The target is a bacterial acyl carrier protein.

Target sequence: MKNYICEIFAHNVGLSPSEIFENDLTLSEIIAHSDNLHNSIDLMEVFAKTANIIEKEYGVNVRLPAFSLDTPISKVLEVFLLETQKV

Starting nanobody (VHH), numbered sequentially along its chain: QVQLVETGGGLVQAGGSLRLSCAASGNIFSIDAMGWYRQAPGKQRELVAAINSDGNIKYADSVQGRFTISRDNAKNAVYLQMNSLTPEDTAVYFCNALIYIRPNPDTGIIYWGQGTQVTVSS

Here is the predicted structure of the unmutated complex.
Amino acid sequence: MKNYICEIFAHNVGLSPSEIFENDLTLSEIIAHSDNLHNSIDLMEVFAKTANIIEKEYGVNVRLPAFSLDTPISKVLEVFLLETQKV
Amino acid sequence: QVQLVETGGGLVQAGGSLRLSCAASGNIFSIDAMGWYRQAPGKQRELVAAINSDGNIKYADSVQGRFTISRDNAKNAVYLQMNSLTPEDTAVYFCNALIYIRPNPDTGIIYWGQGTQVTVSS
């Protein structure tokens, strides 16, 4: 479950899981490292895409909270993991 | 505390028009991206339209030419003019925004609105 969500998010930002999670990058650091995120619109779209995949795979409704750009990815994952346990 | 509030949803006949508004309120330094997503029952969220402070604009293919996104920076608001509506446009429409409360770029926060229902009858 956790590893799958990590892979989804890494795919959506265009980085490997190791690039993101070994250093616990913040959202702002992920933007700076990603070649796929060309602008702020792309970043906002990653959250919708990740939520969609989780909703499809786990049969849950994911409500996206506010995320600050200085949020480390471990905290972002924690939010998505909590949504998968909600049922 | 910052909040996004969507208005302008409702029931409209096919071929009709609606204008959605989303206003950000609270202690705001600047807003970068603002956009609209929609989700119909049993379907995935899809981007409808987005605009950012750098002048980037993006539309979903299904709405290109029918919908127009615009923003009013003085009011911290984004608008979606929806023309030539069809029943396939029926969904809850969500506003989102990347909002800065201070000049530091790491203080940006991605907010999501509660959603407003748009229903297009045939």

Every structure and outcome described here is computed, and none rests on a measured affinity.

## Trial 1: L98R

Binding after L98R is predicted to be far weaker. The binder's Leu98, in CDR3, rests against target Leu69, whereas the arginine variant has no reliable pose. A charge is probably ill suited to this hydrophobic contact, and the starting nanobody remains the working design.

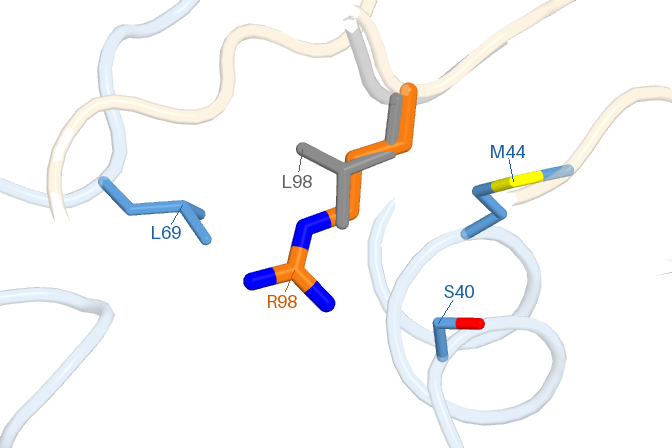
L98R near target Ser40, Met44 and Leu69, with the old side chain in gray, the new one in orange and target residues in blue. Dashes in these pictures mark polar contacts in a single prediction; the text counts only contacts that most of the models share.

## Trial 2: L98K+G108L

It would seem that L98K+G108L leaves predicted affinity much lower. Both original residues meet target Leu69, Leu98 by packing and Gly108 through a backbone hydrogen bond. Again the model cannot place the binder with confidence. A positive charge at 98 is the common factor, although added bulk at 108 may contribute.

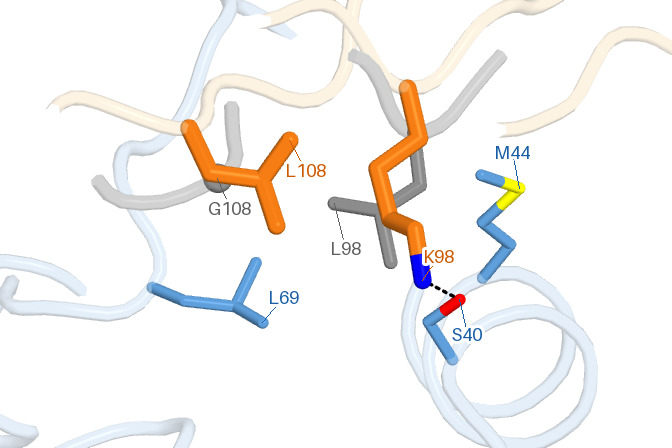
L98K+G108L beside target Ser40, Met44 and Leu69.

## Trial 3: N96P+I109V

N96P+I109V renders the binder more potent at binding the target in the model, and both CDR3 mutations enter the working design. Pro96 lies against target Met44 as asparagine did, and Val109 keeps isoleucine's contacts with target Ala66 and Ser68. The binder's framework Tyr37 gains a hydrogen bond to target Glu45. Nonpolar proline may suit methionine better or stiffen the base of the loop, but neither mutation can be credited alone.

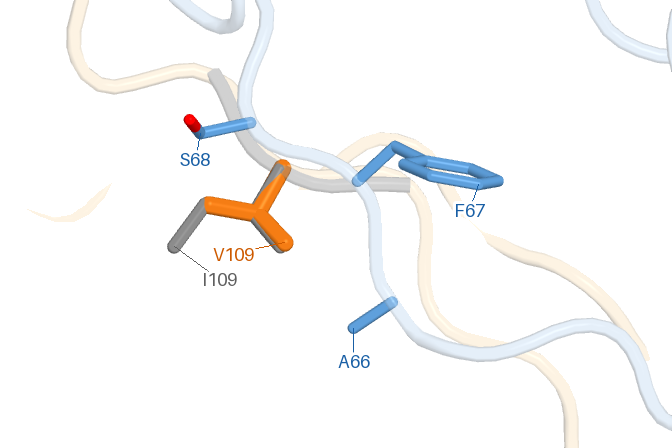
I109V with target Ala66, Phe67 and Ser68.

## Trial 4: D32L+I110Y

Introduced into this binder, D32L+I110Y is a predicted setback for binding, and the pair is set aside. In CDR1, Asp32 hydrogen-bonds to target Ser40, which leucine only grazes. In CDR3, Tyr110 keeps isoleucine's packing on target Leu43 and Phe47 and its backbone bond with Phe67, while adding contacts with Met44 and Leu69 and a hydrogen bond to the Ser40 backbone. One site thus loses a polar link as the other gains one.

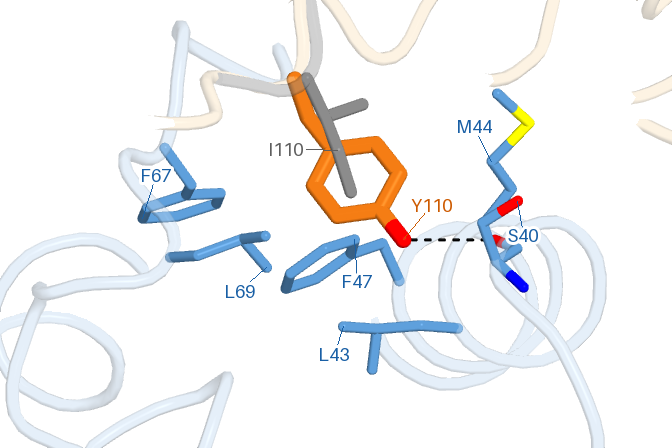
I110Y among target Ser40, Leu43, Met44, Phe47, Phe67 and Leu69.

## Trial 5: I110Y

Binding to the target under I110Y alone is predicted to improve, and Tyr110 joins the working design. It makes the same contacts as in the previous trial. Its ring appears to fill the hydrophobic pocket formed by target Leu43, Met44, Phe47 and Leu69 more fully than isoleucine, while its hydroxyl can reach the Ser40 backbone. The comparison also assigns the previous loss to D32L, plausibly through the missing hydrogen bond.

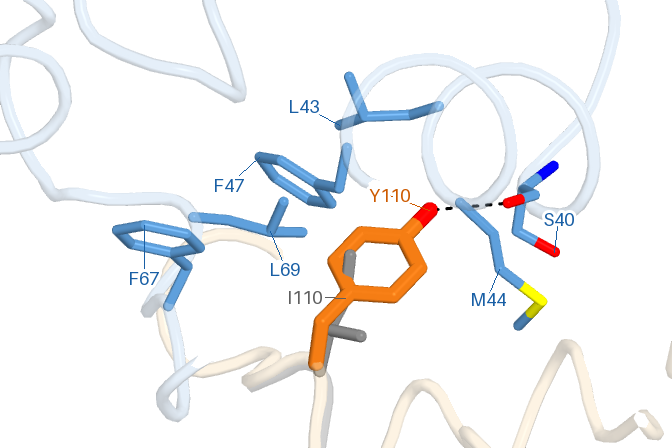
I110Y with target Ser40, Leu43, Met44, Phe47, Phe67 and Leu69 around it.

## Trial 6: I51T+N52T

Binding after I51T+N52T is predicted to be stronger, and both CDR2 mutations are carried forward. Binder residue 51 only brushes target Ile41 before and after. Thr52 keeps asparagine's contact with Ile41 and also meets target Asn39. Threonine, with a methyl and a hydroxyl, may suit this partly polar surface, though its contribution is not isolated.

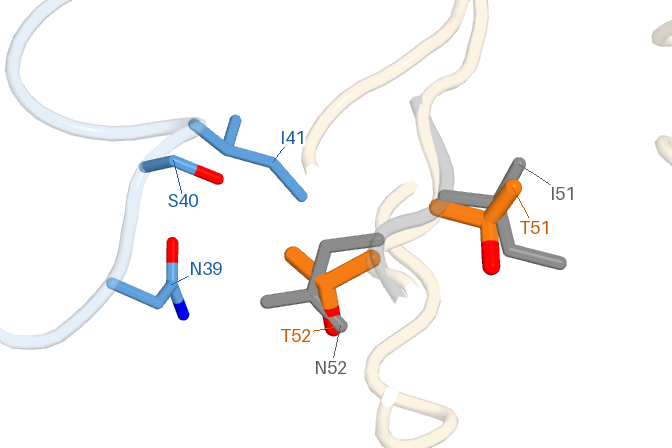
N52T and I51T near target Asn39, Ser40 and Ile41.

## Trial 7: N56I+Y111F

It would seem that N56I+Y111F leaves computed affinity about where it was, so neither mutation is kept. Ile56 in CDR2 settles against target Asn39, which asparagine scarcely reached, but the binder's Thr52 loses that same contact. In CDR3, Phe111 lies on target Ala66 just as tyrosine did, suggesting that the hydroxyl matters little there.

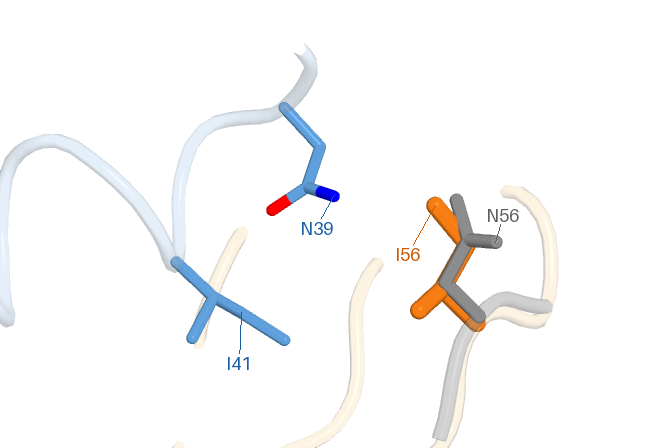
N56I beside target Asn39 and Ile41.

## Trial 8: G108T+Y110W

G108T+Y110W renders the modelled binder much less potent at binding the target. Thr108 retains the backbone bond with target Leu69 and adds packing there. Trp110 still touches target Met44 and Phe47, but gives up Leu43, Leu69 and the hydrogen bond to the Ser40 backbone. The binder's Ala33 loses its own bond to Ser40. The larger ring may fit the pocket poorly, though threonine could share the blame.

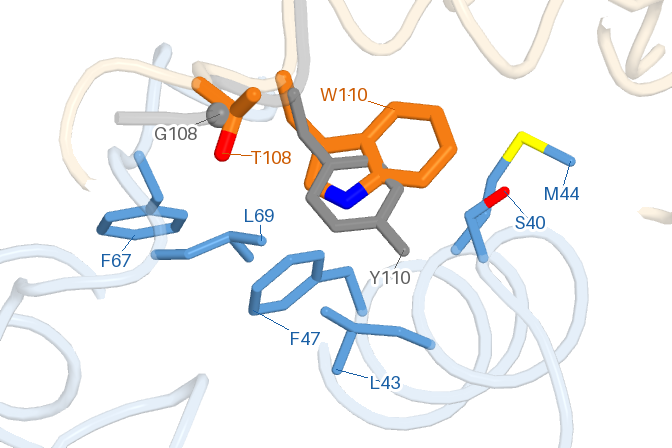
Y110W and G108T with target Ser40, Leu43, Met44, Phe47, Phe67 and Leu69.

## Trial 9: P105F+D106I

Introduced into this binder, P105F+D106I is expected to be roughly neutral for binding, and the working design stands. Within CDR3, Phe105 packs against target Ser28 and Leu69, where proline only skimmed Leu69. Ile106 forfeits aspartate's hydrogen bond to Ser28 and makes only glancing contacts. The gain and loss may cancel, or this edge of the interface may simply contribute little.

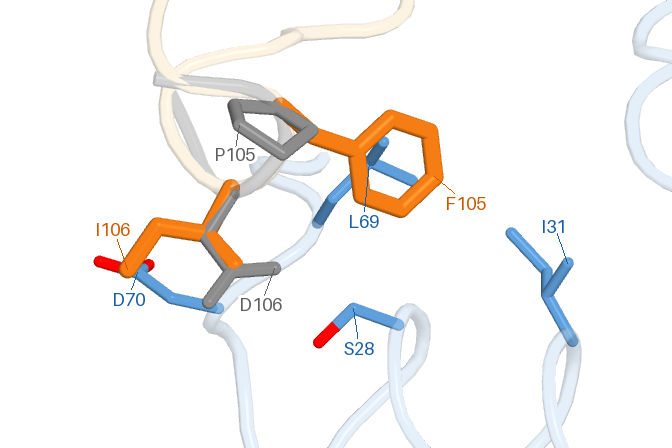
D106I and P105F near target Ser28, Ile31, Leu69 and Asp70.

## Trial 10: K58N+Y110Q

Binding to the target under K58N+Y110Q is predicted to be severely impaired. In CDR2, Lys58 forms a salt bridge with target Glu45, whereas neutral asparagine merely rests on Ile41. The pose shifts, and Gln110 ends up outside the pocket, grazing target Pro65 and Ala66. Losing either the charge pair or the aromatic anchor could account for the result.

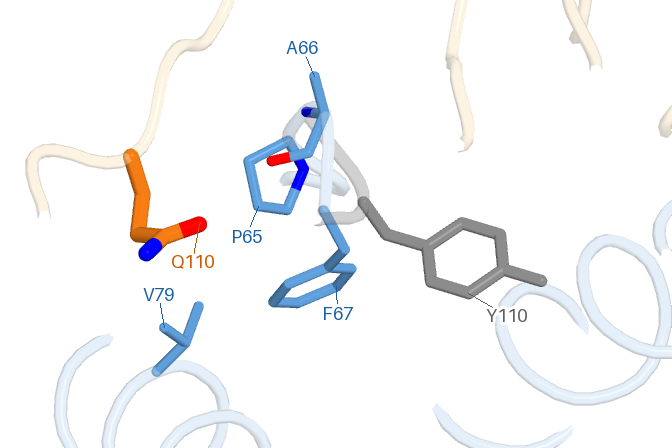
Y110Q with target Pro65, Ala66, Phe67 and Val79, the old binder laid onto the new pose.

## Trial 11: A97L+G108N

Binding after A97L+G108N is computed to be far weaker. The binder shifts so that Leu97, replacing a CDR3 alanine that hardly touched target Met44, forms a backbone bond with target Phe67. Asn108 has no stable contact, and glycine's bond with target Leu69 is gone. Either larger side chain might disturb the way CDR3 lines up with this target loop.

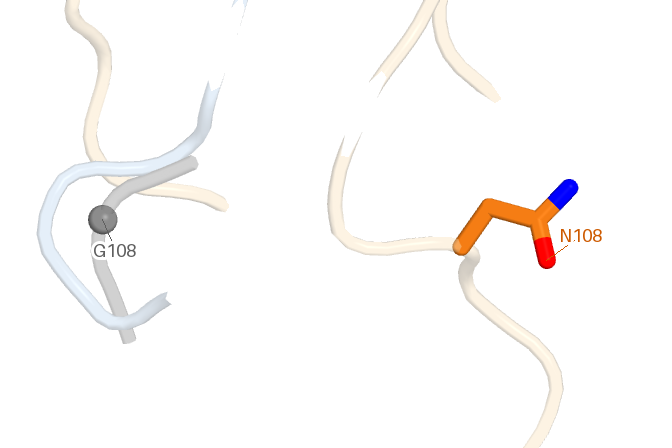
G108N with the old binder laid onto the new pose and no target residue near enough to draw.

## Trial 12: G108A+Y110M

It would seem that G108A+Y110M leaves modelled affinity lower. Ala108 preserves the backbone bond with target Leu69 and packs against it. Met110 keeps target Leu43, Met44 and the backbone bond with Phe67, but loses tyrosine's contacts with Ser40, Phe47 and Leu69. A flexible hydrophobic chain seems only a partial substitute for the ring, though alanine's effect cannot be separated.

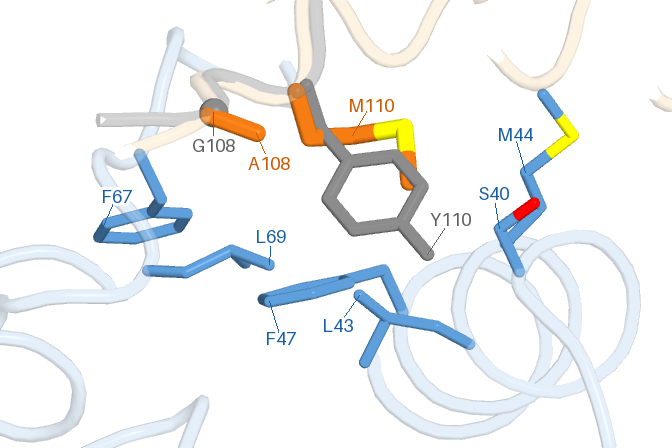
Y110M and G108A with target Ser40, Leu43, Met44, Phe47, Phe67 and Leu69.

## Trial 13: Y110R+Y111R

Y110R+Y111R is predicted to render the binder far less potent at binding the target. Tyr110 occupied the pocket and Tyr111 covered target Ala66. In the shifted pose, the arginines make only faint contact around Ala66. Burying a charge among nonpolar side chains is costly, which may explain why Arg110 stays outside the pocket.

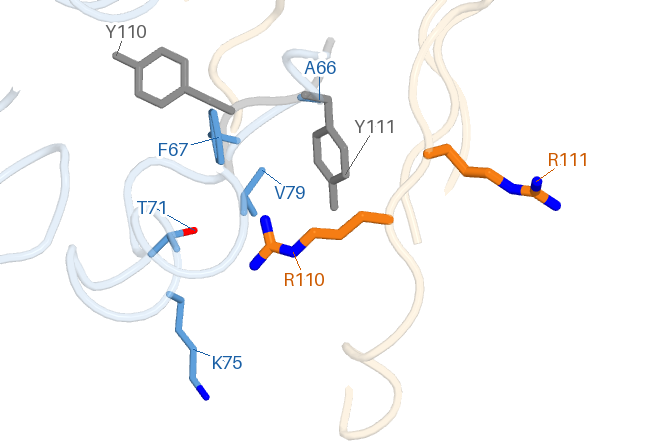
Y110R+Y111R with target Ala66, Phe67, Thr71, Lys75 and Val79, the old binder laid onto the new pose.

## Trial 14: P105V+Y110F

Introduced into this binder, P105V+Y110F is a large predicted setback for binding. Val105, like proline, only brushes target Leu69. Phe110 keeps target Leu43, Met44, Phe47 and the backbone bond with Phe67, but loses Leu69 and the hydrogen bond to the Ser40 backbone. This points to the tyrosine hydroxyl, although valine may also alter the loop, and the contacts do not fully explain so large a drop.

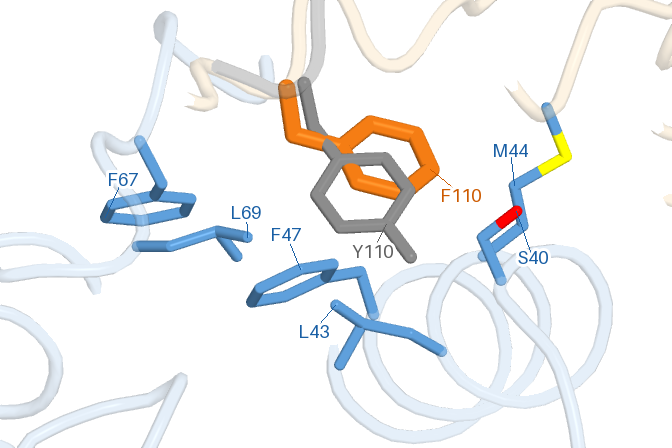
Y110F among target Ser40, Leu43, Met44, Phe47, Phe67 and Leu69.

## Trial 15: T52E+P96N

Binding to the target under T52E+P96N is expected to be impaired. Glu52 retains threonine's contacts with target Asn39 and Ile41 and adds hydrogen bonds to Ser40, while Asn96 meets target Met44 as proline did. The new bonds make the decline hard to explain from contacts. They may not repay the cost of stripping water from glutamate, or the proline may be missed.

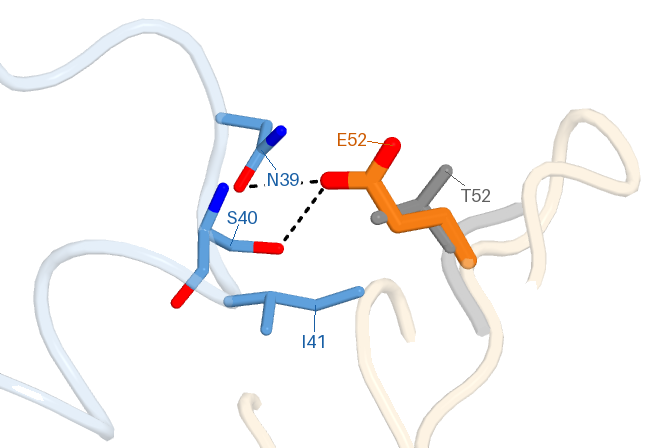
T52E beside target Asn39, Ser40 and Ile41.

## Trial 16: T51I+G108P

Binding after T51I+G108P is predicted to be weaker. Binder residue 51 remains marginal to target Ile41, and Pro108 keeps the backbone bond with target Leu69 while adding packing. Across the interface, however, the binder's Ala33 loses its hold on target Ser40 and Ile41. A more rigid CDR3 might seat the binder differently, but the return to Ile51 could also matter.

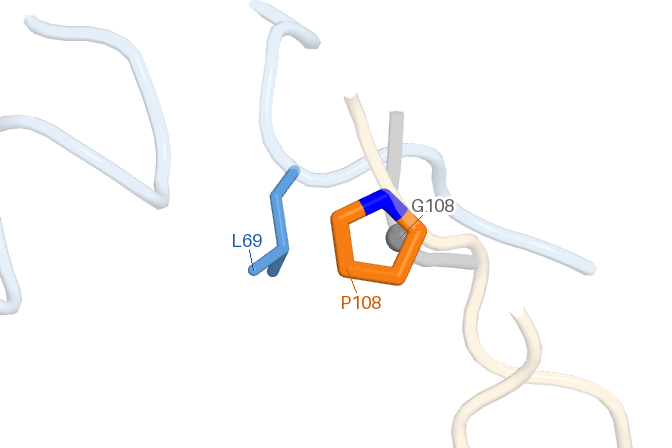
G108P next to target Leu69.

## Trial 17: N104R

It would seem that N104R leaves predicted affinity essentially where it was, and the mutation is not adopted. Neither side chain at this CDR3 position makes a lasting contact with the target, though the binder's Thr107 now touches target Asp70. A charge that finds no partner apparently offers little.

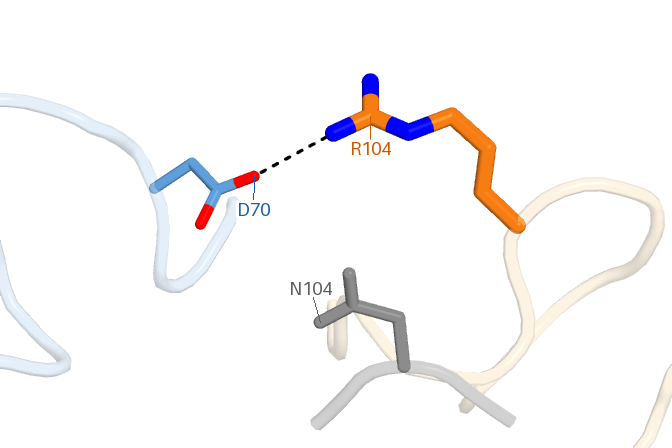
N104R with target Asp70, the old binder laid onto the new pose.

## Trial 18: G108D+Y110F

G108D+Y110F renders the binder much less potent at binding the target, according to the prediction. Asp108 loses glycine's backbone bond with target Leu69, and the pose shifts. Phe110 leaves the pocket to lie on target Ala66, pairing with its backbone instead of that of Phe67. Since phenylalanine stayed in the pocket in trial 14, aspartate is the likelier cause of the slip.

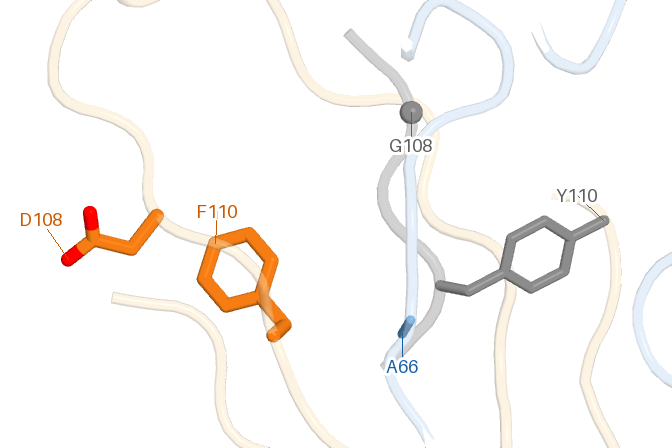
Y110F and G108D with target Ala66, the old binder laid onto the new pose.

## Trial 19: P96N+Y110I

Introduced into this binder, P96N+Y110I is a computed setback for binding. Both mutations restore starting residues. Asn96 still touches target Met44, and Ile110 packs on target Leu43, Met44 and Phe47 but lacks tyrosine's reach to Ser40 and Leu69. The loss agrees with trial 5, where the opposite change at 110 helped by itself.

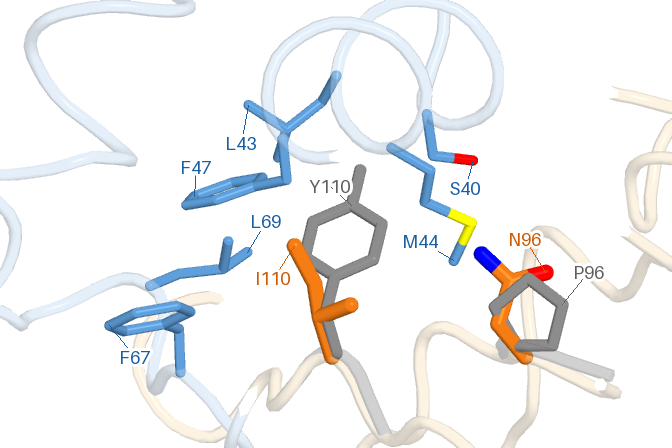
Y110I and P96N with target Ser40, Leu43, Met44, Phe47, Phe67 and Leu69.

## The resulting design

The best design overall is the working design from trial 6, carrying I51T+N52T+N96P+I109V+I110Y. It is predicted to bind far better than the starting nanobody, with a confidently modelled interface.

Final sequence: QVQLVETGGGLVQAGGSLRLSCAASGNIFSIDAMGWYRQAPGKQRELVAATTSDGNIKYADSVQGRFTISRDNAKNAVYLQMNSLTPEDTAVYFCPALIYIRPNPDTGVYYWGQGTQVTVSS

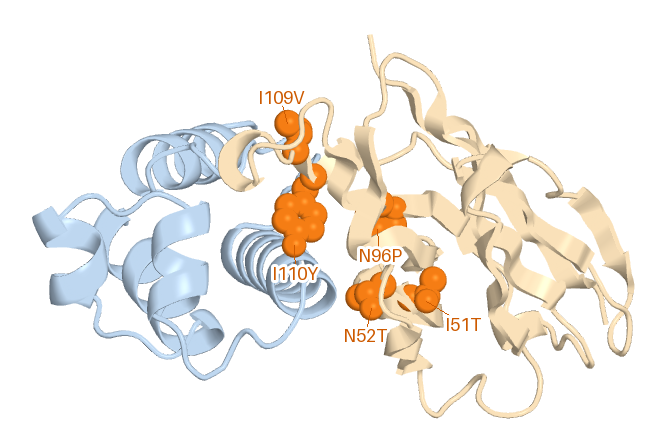
The whole final complex, with the target in pale blue, the binder in pale orange and side chains that differ from the start as orange spheres.

## What this target wants from a binder

The predictions favor tyrosine at binder position 110, filling the pocket of target Leu43, Met44, Phe47 and Leu69 and hydrogen-bonding to the Ser40 backbone. Around it, they favor a CDR3 that pairs backbone to backbone with target Phe67 and Leu69, with hydrophobic leucine at 98 and glycine at 108. Every variant replacing that glycine fares worse, though always with a second mutation present.

On the target's helical face, the favored binder offers Asp32 as a hydrogen-bond partner for Ser40 and Lys58 as a countercharge for Glu45. Its framework Gln39 and Arg45 engage target Glu55, while Tyr37 and Trp112 cover target Met44, although these framework positions are untested. Pro96 with Val109, and Thr51 with Thr52, are supported as pairs. Binder positions 56, 104 and 111 appear more forgiving, as do 105 and 106 when changed together.

The models argue against positive charge at 98, leucine at 32, and substitutes for Tyr110, even close aromatic relatives. They also show that added contacts are a poor guide when the polar links to target Ser40 are lost along the way.